Our target was a bacterial glycine cleavage system H protein, the small carrier that shuttles reaction intermediates on a lipoyl arm.

The target's sequence: MSYPDDRKYTDTHEWVIFDPEEATIGITDYAAHQLGELVYLELPDVGDRIEAGSECGVVESVKAANDVIAPISGEVTEINIAAVEEPKKVNDDPHGSGWLIKIKPDKPEQMRDLNNAAAYEELLGEE

The starting design, a 93-residue minibinder: SYEDKLEIFKVGGKMRAKHRKLAKKGELTEEKASEIMKEFLEDTKEFDINFVFDSLKEAVKILVDHFKKNGYPKKYSEEVLKVFEKQYKLYLN

The site lay mostly on the target's strands and loops, where acidic Glu37, Glu42, Glu55, Glu60 and Asp67 mingled with Val39, Tyr40, Val58, Val62 and Ala65. The binder faced it with its first and third helices. Every structure and binding outcome here was computed, not measured. We'll compare each mutant with the incumbent, the best design up to that point.

We began with G13W, in the binder's first helix, where Gly13 grazed the target's Tyr40 and Glu60. The predicted interface became far less stable. No reliable pose emerged, suggesting that the helix lay too close to the target here to admit an indole ring.

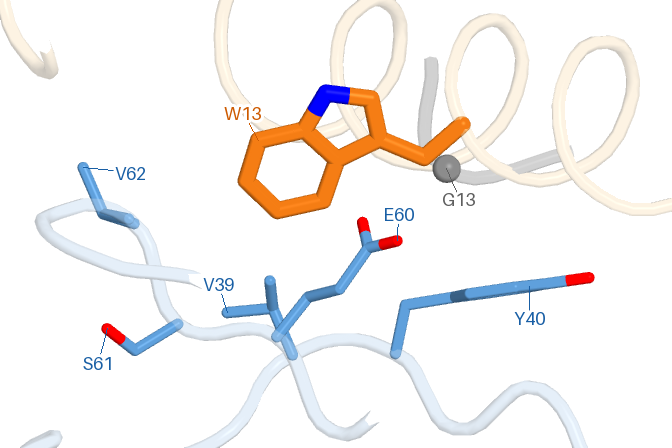
G13W near the target's Tyr40 and Glu60, with the old side chain gray, the new one orange and target residues blue. The close-ups each come from a single predicted structure, whose polar contacts are dashed; the text goes by what most predictions agree on, which may be fewer bonds.

K69R changed a third-helix lysine that brushed the target's Ala65 and Asn66. Computationally, it was a probable wash. The arginine hydrogen-bonded to Ala65's backbone, but the binder's His66 stopped packing against that residue, perhaps cancelling the gain. We kept the incumbent.

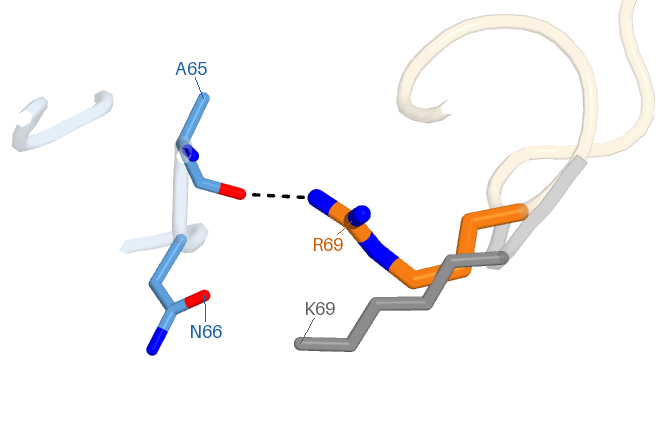
K69R beside the target's Ala65 and Asn66.

Next came R20N/I62V. The binder's Arg20, in the first helix, formed salt bridges with the target's Glu42 and Glu60 and rested on Val58; its Ile62, in the third, skimmed Ser61, Val62, Ala64 and Ala65. The modelled hold loosened. There was no trustworthy pose, and although losing two salt bridges seemed a likely cause, either swap could have contributed.

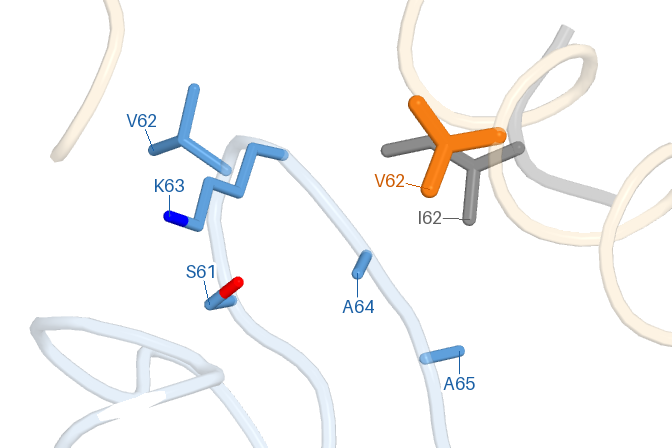
I62V and the target's Ser61 through Ala65.

L6K replaced a first-helix leucine that just reached the target's Val39. On this prediction, binding would be about the same. The lysine paired with the target's Glu37, and the binder's Lys14 settled against Tyr40, but an exposed salt bridge may barely repay the cost of displacing water. The swap was not kept.

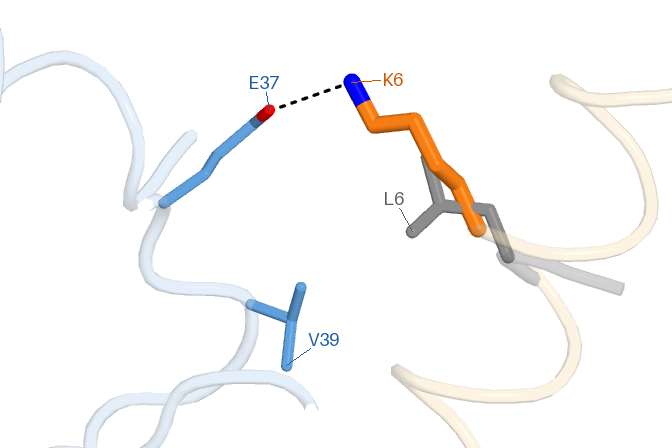
L6K near the target's Glu37 and Val39.

R20H changed only the arginine that bridged the target's Glu42 and Glu60. The predicted binding was greatly weakened relative to the incumbent, and no dependable pose remained. Histidine, shorter and mostly neutral, presumably could not satisfy two carboxylates.

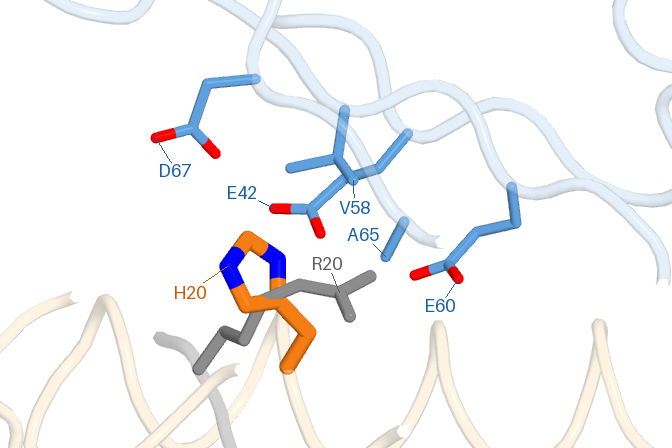
R20H with the target's Glu42, Val58 and Glu60.

F9W enlarged the first-helix ring that lay against the target's Val39 and Val62. The modelled interface was plausibly less stable. The complex could not be placed with confidence; perhaps the two valines offered a shelf too small for tryptophan.

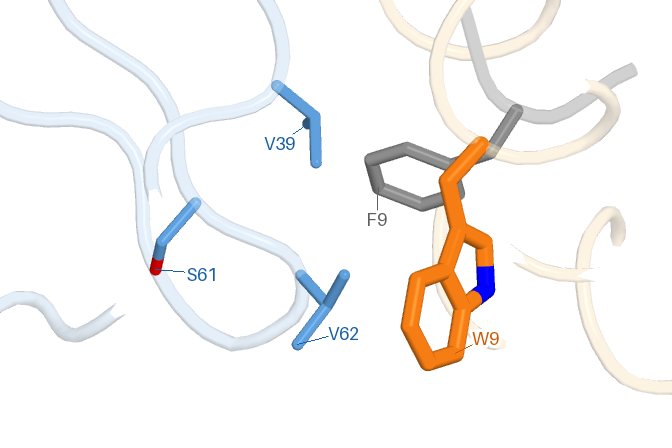
F9W beside the target's Val39 and Val62.

K14N/R20V combined swaps at the binder's Lys14, lightly touching the target's Tyr40, and its doubly bridged Arg20. The prediction was a probable impairment, and a large one, without a credible pose. Valine could form no salt bridges, though we couldn't separate its effect from the asparagine's.

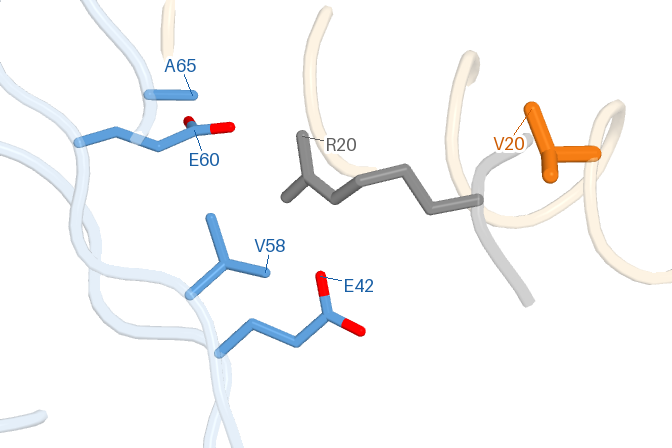
R20V, laid onto the earlier design's pose, near the target's Glu42, Val58 and Glu60.

I62K changed the binder's isoleucine lying alongside the target's Ser61, Val62, Ala64 and Ala65. The computed hold loosened sharply, leaving the pose uncertain. A charge was probably unwelcome on this mostly nonpolar stretch, with the target's own Lys63 nearby.

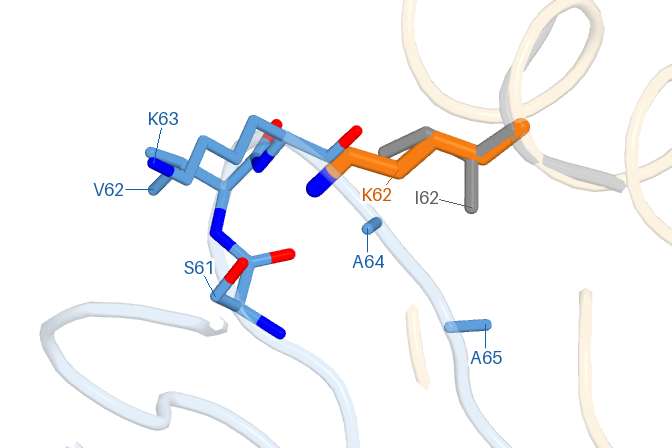
I62K, laid onto the earlier design's pose, along the target's Ser61 through Ala65.

A17M lengthened a first-helix alanine that nestled against the target's Tyr40 and Glu42. By this prediction, binding would be weaker. No convincing pose appeared, possibly because methionine pushed a greasy chain toward a hydroxyl and a carboxylate.

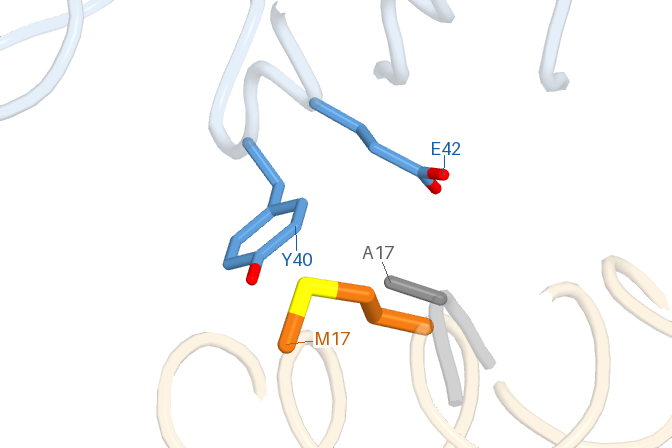
A17M facing the target's Tyr40 and Glu42.

R16N/R20N replaced two arginines on neighboring turns of the first helix: Arg16, which packed and paired with the target's Glu60, and Arg20, which bridged Glu60 and Glu42. The computed verdict was much weaker binding than the incumbent's. The pose was unresolved. Glu60 had lost both positive partners, but this mutant couldn't tell us how much each mattered.

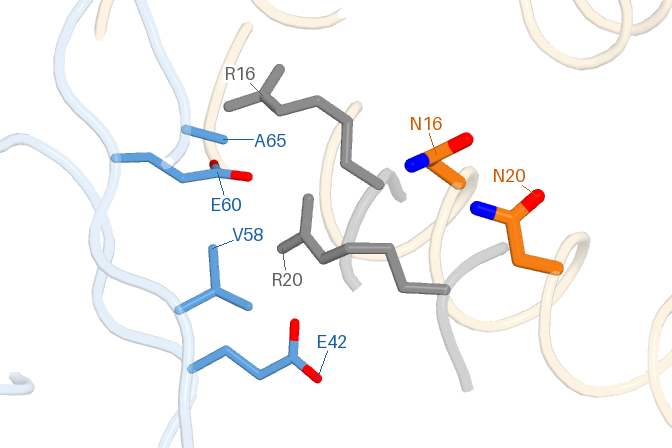
R16N/R20N, laid onto the earlier design's pose, around the target's Glu42, Val58 and Glu60.

I62F put a ring where the binder's isoleucine had brushed the target's turn from Ser61 to Ala65. The predicted interface was less stable, with no firm placement. Since phenylalanine was also nonpolar, shape seemed to matter here as well as charge.

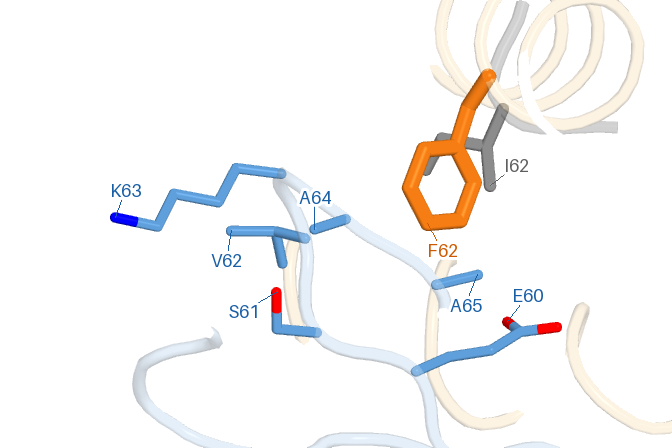
I62F beside the target's Glu60 through Ala65.

A17L returned to the binder's alanine against the target's Tyr40 and Glu42. The model indicated a probable, severe impairment and offered no reliable pose. Like methionine, leucine had no polar tip for these neighbors, and its branching may have made the fit harder still.

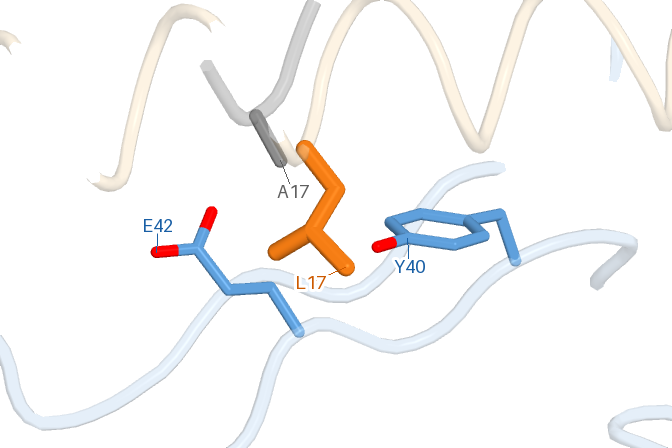
A17L next to the target's Tyr40 and Glu42.

F9L/R20D altered both the binder's ring on the target's Val39 and Val62 and its arginine between Glu42 and Glu60. The predicted hold slackened greatly, and no pose could be trusted. Aspartate would be expected to repel both glutamates, while leucine's share of the loss stayed unknown.

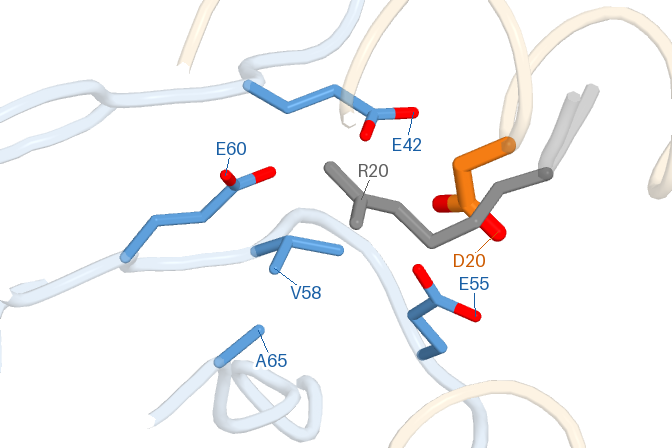
R20D among the target's Glu42, Glu55, Val58 and Glu60.

N70K changed a third-helix asparagine that made only glancing contact with the target's Asp67. On this prediction, binding would be far stronger. The lysine lay against Asp67 and formed salt bridges with both it and Glu55, so its length and charge apparently suited that acidic pair. Elsewhere, the binder's Lys10 packed against Val39 and its Lys69 hydrogen-bonded to Ala65's backbone, while its Lys24 let go of Glu42. This mutant became the incumbent.

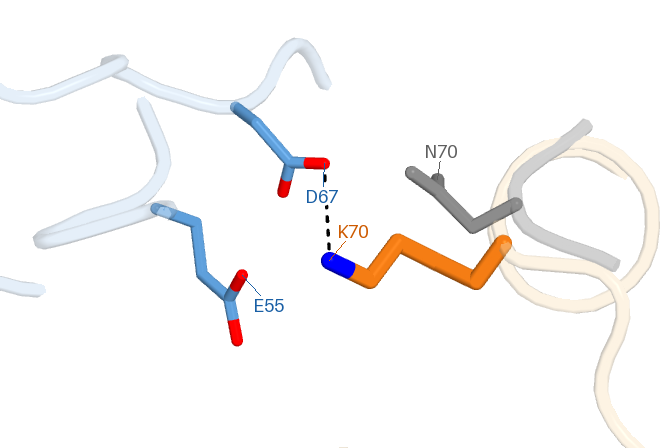
N70K with the target's Glu55 and Asp67.

On that background came A17E/H66F. The binder's Ala17 sat against the target's Tyr40 and Glu42, while its His66, in the third helix, packed against Ala65 and hydrogen-bonded to Asp67. Predicted binding improved over the incumbent. Phe66 gave up that hydrogen bond but spread across Val58, Ala65 and Asp67, plausibly covering more nonpolar surface. Glu17 kept both packing partners and hydrogen-bonded to Tyr40, which methionine and leucine were ill equipped to do. There were apparent costs: Glu17 came close to the like-charged Glu42, and the binder's Lys24 lost its bridge to Glu55. Neither swap could claim the credit alone, and both were carried forward.

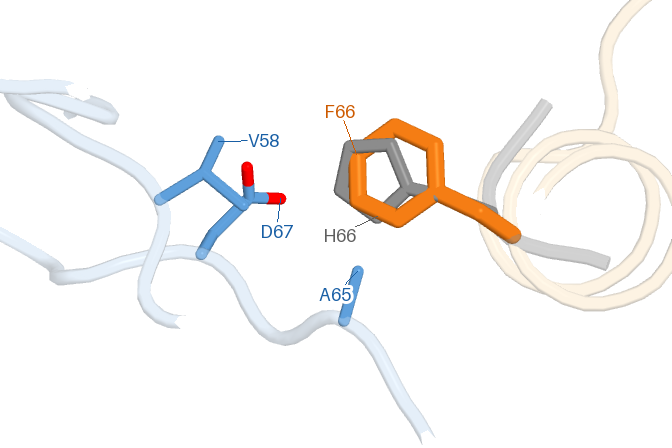
H66F over the target's Val58, Ala65 and Asp67.

F9R revisited the binder's phenylalanine on the target's Val39 and Val62. The computed interface was plausibly less stable. Arginine only grazed Val62, and the binder's Lys10 left Val39 for a hydrogen bond to the backbone of the target's Glu85. The valines had probably lost a well-fitting nonpolar cover, and the incumbent stayed.

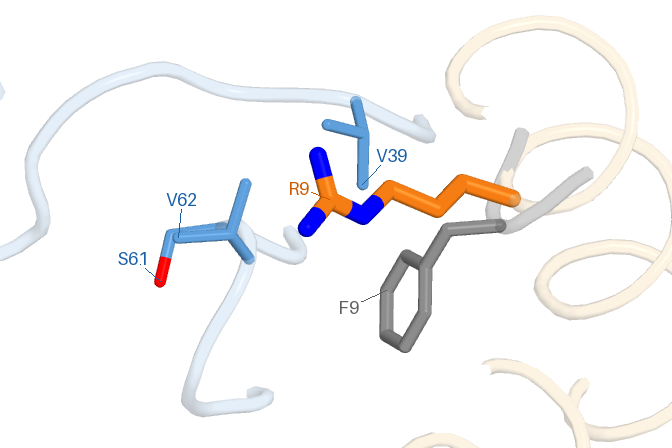
F9R near the target's Val39 and Val62.

Then came R16N by itself, replacing the binder's arginine that leaned on the target's Glu60 and formed a salt bridge with it. The prediction was a probable improvement. Asparagine still packed against Glu60 and now hydrogen-bonded to it. The binder's Tyr2 gained a hydrogen bond to Glu37, its Leu6 packed there too, and its Lys10 traded Val39 for Glu85's backbone. With Arg20 still serving Glu60, a shorter side chain may have let the helix settle differently. That pointed to losing Arg20 as the trouble in R16N/R20N, although the backgrounds differed. This swap was kept.

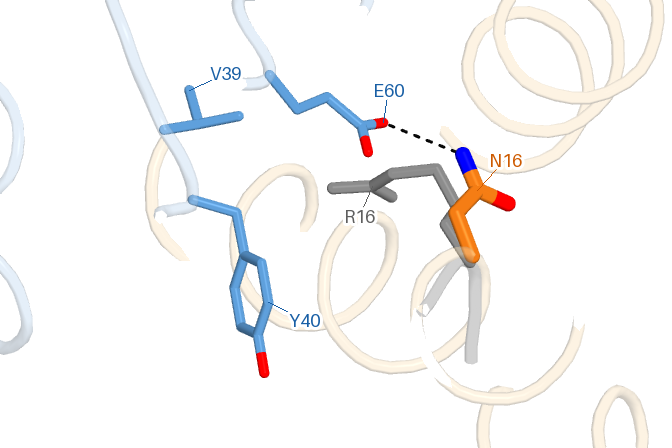
R16N with the target's Val39, Tyr40 and Glu60.

The best design overall therefore carried R16N/A17E/H66F/N70K. Its interface was confidently modelled, and its predicted binding was far better than the starting design's.

The final sequence: SYEDKLEIFKVGGKMNEKHRKLAKKGELTEEKASEIMKEFLEDTKEFDINFVFDSLKEAVKILVDFFKKKGYPKKYSEEVLKVFEKQYKLYLN

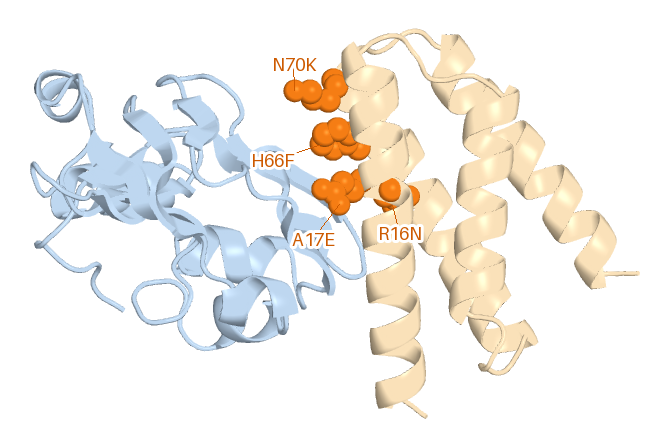
The final complex, with the target pale blue, the binder pale orange and the side chains changed from the start as orange spheres.

So what did this target want? The predictions favored long, positive side chains where each could reach two acids: the binder's Arg20 between the target's Glu42 and Glu60, and its Lys70 between Glu55 and Asp67. Every mutant lacking Arg20 fared worse. Positive charge was not favored everywhere, though: lysine at binder position 6 added little, and neutral asparagine did better than arginine at 16.

For the nonpolar patches, they favored the binder's Phe9 on the target's Val39 and Val62, and its Ile62 along the turn around Ala64. Phe66 over Val58 and Ala65, and Glu17 hydrogen-bonding to Tyr40, were supported only as a pair. The things to avoid in the binder, on these predictions, were a bulky replacement for Gly13, large greasy side chains at 17, and either a positive charge or an oversized ring at 9 and 62.